Nanobody edits against ribosomal protein S17

An arginine stands out on the surface of ribosomal protein S17 from Pseudogymnoascus, forming a salt bridge with the starting nanobody in a site made mostly of strands and their adjoining loops. Every structure and binding effect described here is predicted by computation, not measured.

Target sequence: MSAPQSRVINAVVLTAGLMQKTVKVRIGGQKWNKHVRKYFNYPQTVLVHDPRSSLRAGDIIEISSGWRVSKSVRHVVSRIIAPFGEPIEARPSVMTEVERLEERRLKKEAKQLRRAKIGTEEKIEENA

Starting nanobody: EVQLVESGGGLVQAGGSLRLSCVASGIDFSNSIGAWYRQPPGNERDWVATIRGGYPYYADSVKGRFTVSRDNAKNTLYLQMNSLEPEDTATYYCWDLFFNIWGQGTLVTVSS

Predicted starting complex, target first:
Amino acid sequence: MSAPQSRVINAVVLTAGLMQKTVKVRIGGQKWNKHVRKYFNYPQTVLVHDPRSSLRAGDIIEISSGWRVSKSVRHVVSRIIAPFGEPIEARPSVMTEVERLEERRLKKEAKQLRRAKIGTEEKIEENA
Amino acid sequence: EVQLVESGGGLVQAGGSLRLSCVASGIDFSNSIGAWYRQPPGNERDWVATIRGGYPYYADSVKGRFTVSRDNAKNTLYLQMNSLEPEDTATYYCWDLFFNIWGQGTLVTVSS
Repeated sequence: MSAPQSRVINAVVLTAGLMQKTVKVRIGGQKWNKHVRKYFNYPQTVLVHDPRSSLRAGDIIEISSGWRVSKSVRHVVSRIIAPFGEPIEARPSVMTEVERLEERRLKKEAKQLRRAKIGTEEKIEENA
Repeated sequence: EVQLVESGGGLVQAGGSLRLSCVASGIDFSNSIGAWYRQPPGNERDWVATIRGGYPYYADSVKGRFTVSRDNAKNTLYLQMNSLEPEDTATYYCWDLFFNIWGQGTLVTVSS
């Protein structure tokens, strides 16, 4: 395969709705067996961030790597390519990269404001 | 060995038609999910169509012009491309979800 495949990662959603804004998916794969000198089927299971809970079990999706949400969640959905059951039009839209970056910025700002407020309240209690 | 082999690409004038084929060996397409992707010159690979349990799904740019289908007896995935436009010029790839494998690609060139 001459074209790089790392930029197109596809998966099937195994479970949805068991974790908040996180789905479990299966990524197809192959593993080299040095004794037989052949590739064998070797699927992998990973957790994928689904910010708007757009995914349903059985969906076929594209995911992006390098989007760390937690120690265990390092992928995010980028597109639904074959929905299972509920049509795409009936679902929350998949959050775009621009939308994800903005959400992250707003959450960081809100966290900074809360920490500044807690610090101020602690100083008032100590001086009172 | 698991392989996907695309064929049917070529040079065609705008408004024309082509049918691409993807023959699978070492896997059974009837129990899998197949898709077509394309890579235009100088661009990234992009999704075109998927068939799942007999139900086709299409990118907006090809809806109404392209038809994906599968012949389980021949273990073959097809892409019927009608009303071709110069923007459809790309190398077309067949892909299998469960093995996460790609074919070698078949070049489609649409001239104006």

Numbering is sequential along each chain and follows no antibody scheme. The arginine is target R79, paired with D46 of the binder's framework. Binder I33 in CDR1 and R52 in CDR2 lie against target I60, while CDR3 reaches from target N10 and A11 across to G28, Q30 and N41. Each step edits the working design, initially this nanobody, and is judged against it.

Step 1. L to R at position 97 is predicted to impair binding severely. In CDR3, the leucine rests on target N10 and A11, and with arginine the nanobody has no reliable placement. A long, charged side chain probably fits poorly where a compact, nonpolar one sat. The edit is dropped.

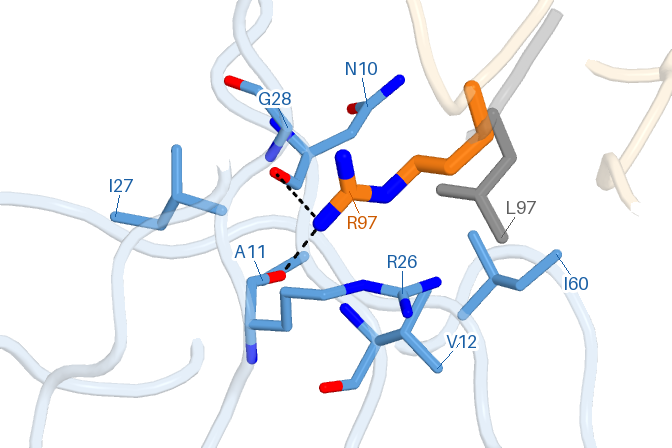
L to R at position 97, with the old side chain in gray, the new one in orange, and target residues including N10, A11 and I60 in blue. Dashes in these pictures mark polar contacts in a single prediction; only those that persist from model to model count as bonds in the text.

Step 2. R to V at position 52 is predicted to be harmful. This CDR2 arginine hydrogen bonds to the backbone of target G58 and A82 and lies against I60 and F84. The variant cannot be placed with confidence, plausibly because valine has neither that reach nor any side-chain hydrogen bond donor. Binder R52 stays.

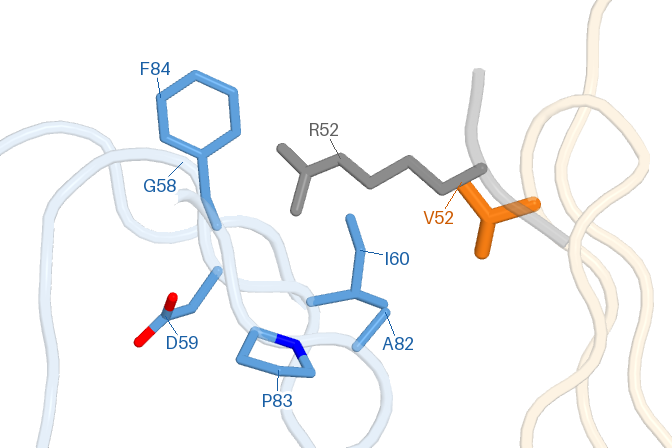
R to V at position 52, beside target G58, I60, A82 and F84.

Step 3. R to Y at position 52 and W to Y at position 95 are together predicted to impair binding. The pair removes the arginine's backbone bonds and replaces the CDR3 tryptophan that covers target N10 with a smaller ring. No dependable pose emerges, and this step cannot divide the blame. Neither edit is kept.

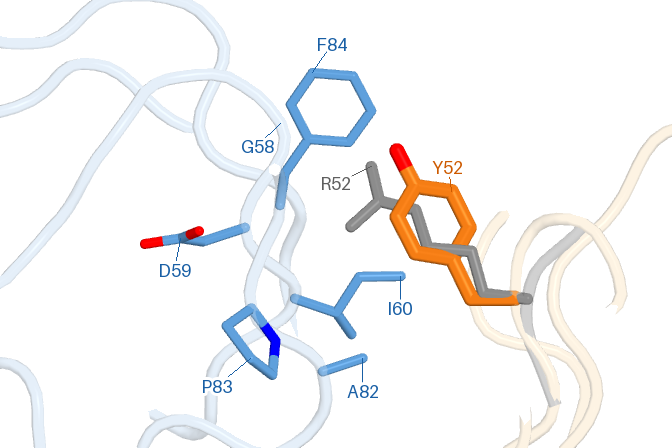
R to Y at position 52, with the variant laid onto the earlier design's pose near target G58, I60, A82 and F84.

Step 4. N to W at position 100 with I to P at position 101 is predicted to be harmful. In CDR3, N100 hydrogen bonds to the backbone of target G28, and binder I101 leans on target Q30. The variant's placement is uncertain. Tryptophan may be too bulky, or proline may bend the loop unfavorably. Both are discarded.

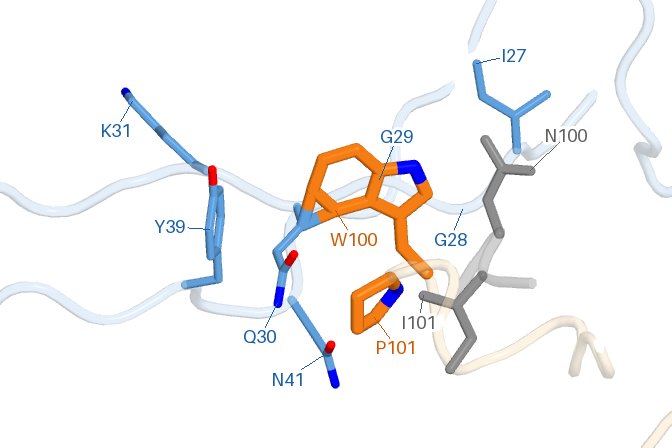
N to W at position 100 and I to P at position 101, near target G28, G29 and Q30.

Step 5. N to S at position 100 is predicted to impair binding. Serine is polar but shorter than asparagine, so it may fall short of the target G28 backbone, although there is no trustworthy pose to confirm this. Being small and polar does not seem to be enough here. The asparagine remains.

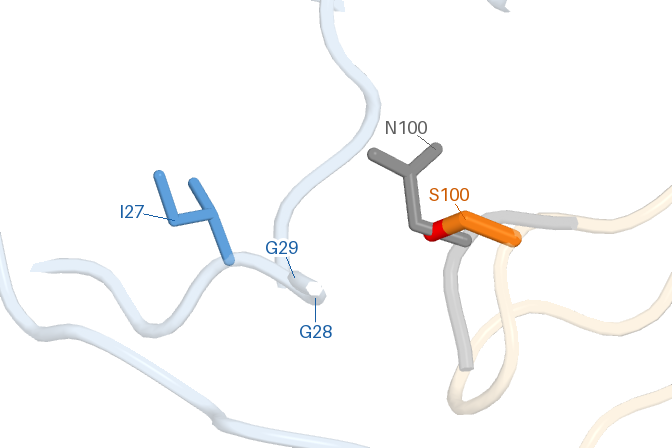
N to S at position 100, beside target I27, G28 and G29.

Step 6. Combining L to Q at position 97 with N to D at position 100 is predicted to be harmful. The bound arrangement becomes unclear. Glutamine puts a polar group where leucine met target N10 and A11, and aspartate's side chain cannot donate a hydrogen bond to target G28. Either could account for the loss, and neither carries forward.

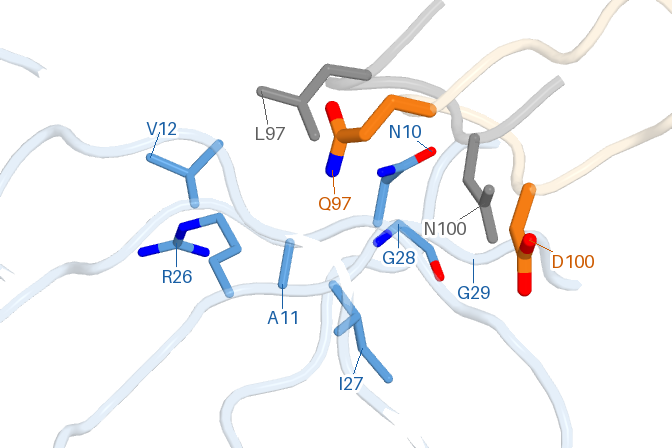
L to Q at position 97 and N to D at position 100, near target N10, A11 and G28.

Step 7. F to D at position 98 is predicted to be harmless, leaving binding about the same. The CDR3 phenylalanine only grazes target G28, G29 and N41, while aspartate makes a backbone-to-backbone hydrogen bond with G29. Binder V2 gains contact with target Y39, but packing on target R79, F84 and A11 is lost. The ring appears dispensable, though the working design stays unchanged.

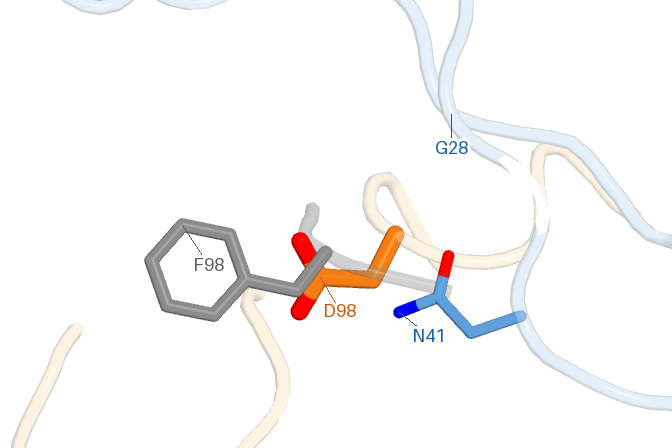
F to D at position 98, beside target G28 and N41.

Step 8. L to N at position 97 is predicted to impair binding. Asparagine is close to leucine in size, yet the packing on target N10 and A11 gives way to an unresolved pose. Alongside the arginine and glutamine variants, this suggests that the spot prefers a nonpolar side chain. The leucine is retained.

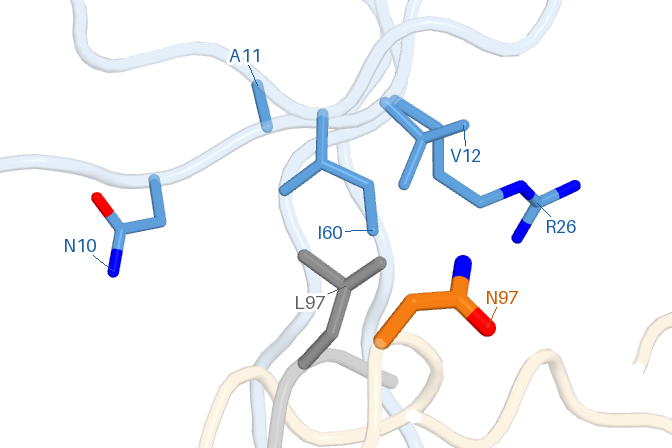
L to N at position 97, near target N10, A11, V12 and I60.

Step 9. F to K at position 98 and F to W at position 99 are jointly predicted to improve binding. Where binder F98 made only glancing contact, K98 packs against target N41 and uses its backbone to hydrogen bond with G29 and N41. Binder F99 touched only target N41, whereas W99 spreads over Q30, Y39, F40 and N41. The broader ring and backbone bonds probably outweigh lost packing on target F84 and A11. Both edits enter the working design.

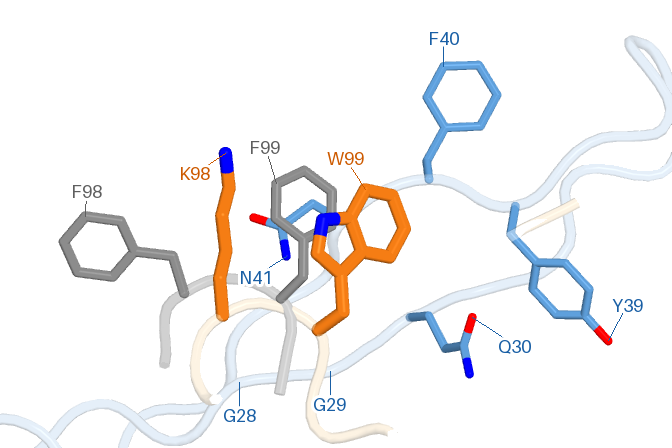
F to K at position 98 and F to W at position 99, with target G29, Q30, Y39, F40 and N41.

Step 10. R to Y at position 52, this time alone, is predicted to be very harmful. The arginine bonds to the backbone of target G58 and rests on I60, and with tyrosine no convincing complex forms. A rigid ring apparently cannot replace a flexible chain tipped with charged hydrogen bond donors. The edit is dropped.

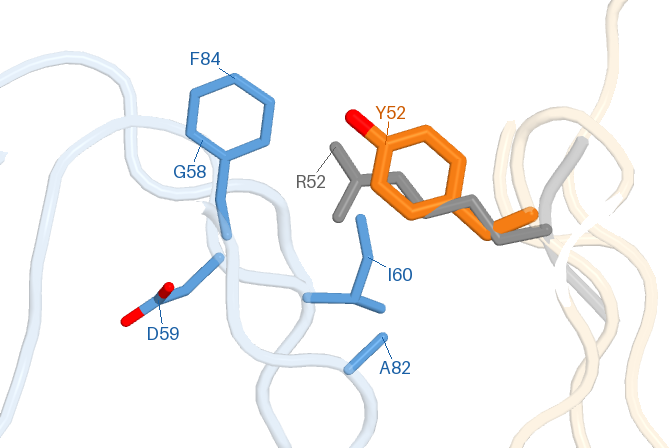
R to Y at position 52, beside target G58, D59 and I60.

Step 11. Y to F at position 57 is predicted to be helpful. This CDR2 ring sits on target A82 and P83 with or without its hydroxyl. The gains come elsewhere: binder T50 hydrogen bonds to the backbone of target I81, and binder Y37 and R52 pack against target E62 and A82, respectively. The less polar ring may let this face settle closer. Binder F57 is carried forward.

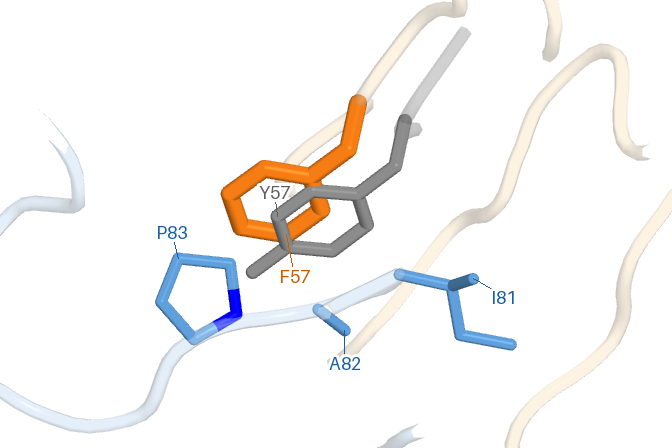
Y to F at position 57, with target I81, A82 and P83.

Step 12. L to I at position 97 with K to S at position 98 is predicted to impair binding sharply. Binder L97 now rests on target I60, but isoleucine only brushes N10, G28 and I60. Serine makes backbone bonds to target G29 and N41 but loses lysine's packing on N41. Packing on target R79 and bonds to I81 and A82 also go. Altered branching and shorter reach may both loosen the fit, and neither edit is kept.

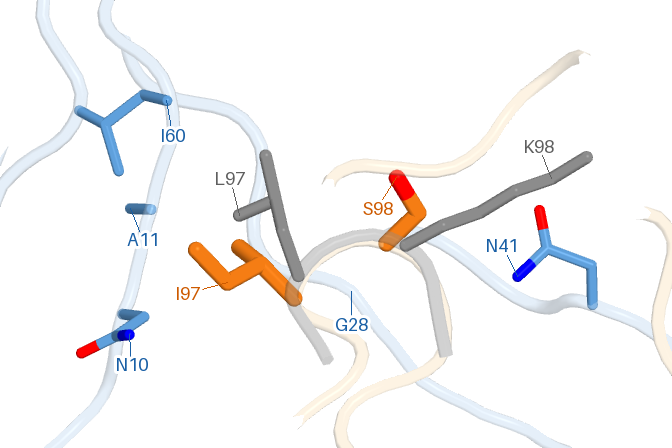
L to I at position 97 and K to S at position 98, near target N10, G28, N41 and I60.

Step 13. D to S at position 28 is predicted to be harmful. Neither residue at this CDR1 position touches the target steadily, yet binder T50 loses its bond to target I81, and binder R52 its packing on target A82. Direct contacts do not explain the effect. The aspartate stays.

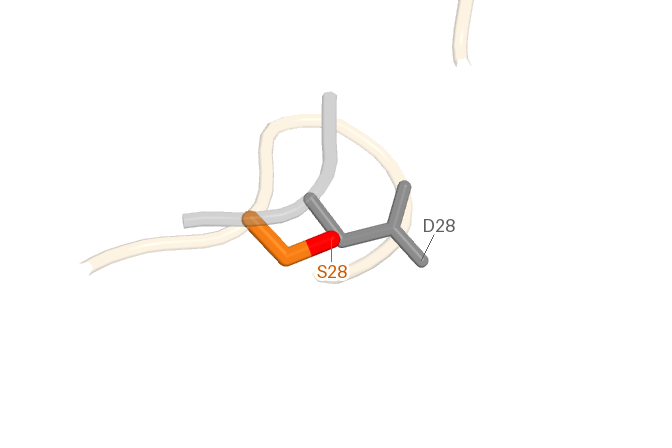
D to S at position 28 of the binder, with no target residue close enough to be drawn.

Step 14. Together, I to W at position 33 and T to V at position 50 are predicted to be very harmful. Tryptophan keeps the contact with target I60 and adds V12. Valine resembles threonine but lacks its hydroxyl, so the bond to target I81 disappears. Elsewhere, new packing on target V8 and N10 comes with losses at E62, R79 and A82. The missing bond, the added bulk or both may be responsible. The pair is discarded.

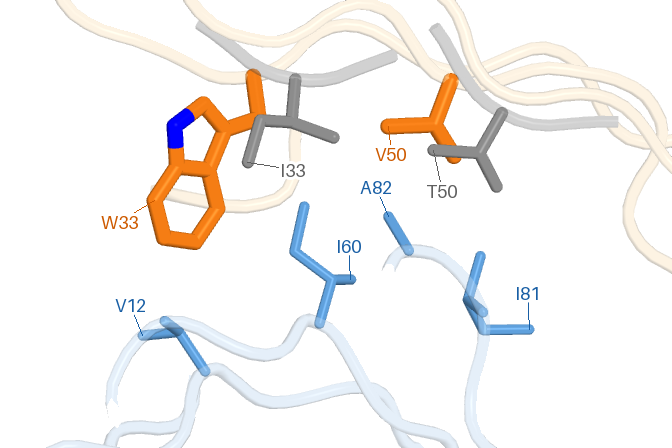
I to W at position 33 and T to V at position 50, with target V12, I60, I81 and A82.

Step 15. F to Y at position 57 with W to F at position 99 is predicted to impair binding greatly. Binder W99 covers target Q30, F40 and N41, while phenylalanine reaches only Q30. Tyrosine still meets target A82 and P83, but the contacts gained in step 11 vanish. With binder K98 still present, so large a loss suggests that the tryptophan contributes in its own right. The working design is unchanged.

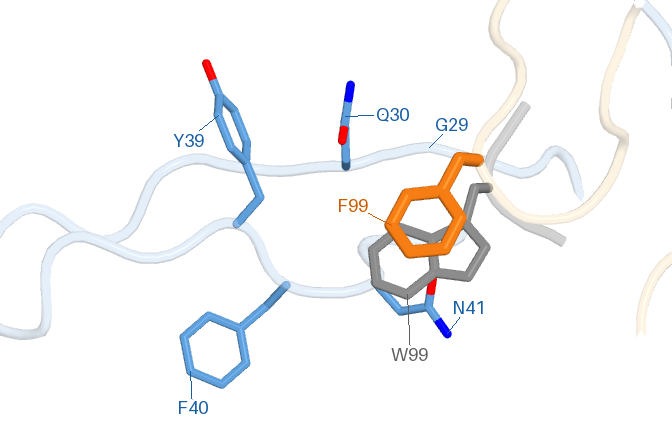
W to F at position 99, beside target Q30, F40 and N41.

Step 16. R to E at position 52 plus F to W at position 57 is predicted to be very harmful. No credible pose results. Glutamate reverses the charge and cannot donate arginine's bonds to target G58 and A82, which fits the earlier losses at this position. Tryptophan might also crowd target A82 and P83, but it is not tested alone. Both edits are dropped.

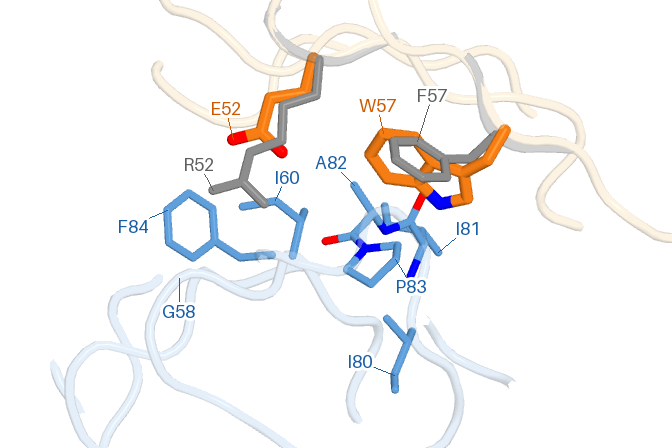
R to E at position 52 and F to W at position 57, with the variant laid onto the earlier design's pose near target G58, A82 and P83.

Step 17. G to M at position 34 is predicted to improve binding. This CDR1 position has no lasting target contact before or after, and packing on target A82 merely passes from binder R52 to T50. The contacts leave the gain unexplained, though methionine may fill space within the nanobody and steady its binding face. The edit is kept.

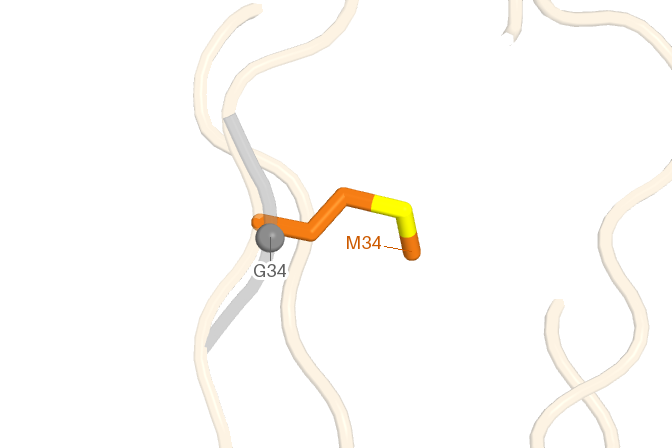
G to M at position 34, with no target residue near enough to be drawn.

The best design overall carries M34, F57, K98 and W99, and is predicted to bind far better than the starting nanobody.

Final sequence: EVQLVESGGGLVQAGGSLRLSCVASGIDFSNSIMAWYRQPPGNERDWVATIRGGYPFYADSVKGRFTVSRDNAKNTLYLQMNSLEPEDTATYYCWDLKWNIWGQGTLVTVSS

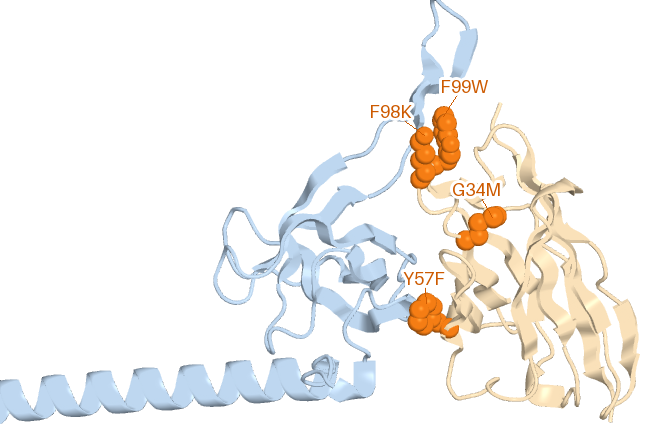
The whole final complex, with the target in pale blue, the binder in pale orange and the side chains that differ from the start as orange spheres.

Against this target, the predictions favor a binder that hydrogen bonds to exposed backbone and packs closely beside those bonds. In CDR2, that means a long donor, R52, reaching target G58, a small hydroxyl, T50, at target I81, and a plain aromatic ring, F57, over target A82 and P83. In CDR3, they favor nonpolar L97 against target A11 and I60, the amide of N100 at target G28, and the broad ring of W99 across target Q30, F40 and N41. Binder position 98 appears more tolerant and bonds through its backbone, with lysine adding packing on target N41.

The binder's framework also carries the modelled interface, with Y37 bonding to target N10 and E62, and D46 and W47 holding target R79, although these positions are never edited. Away from direct contact, binder D28 and M34 are preferred. The predictions argue against replacing binder R52 or N100, putting polarity or charge at position 97, and restoring the hydroxyl at position 57. Paired edits give weaker grounds for avoiding a smaller ring at position 99, or extra bulk at position 33 combined with loss of the hydroxyl at position 50.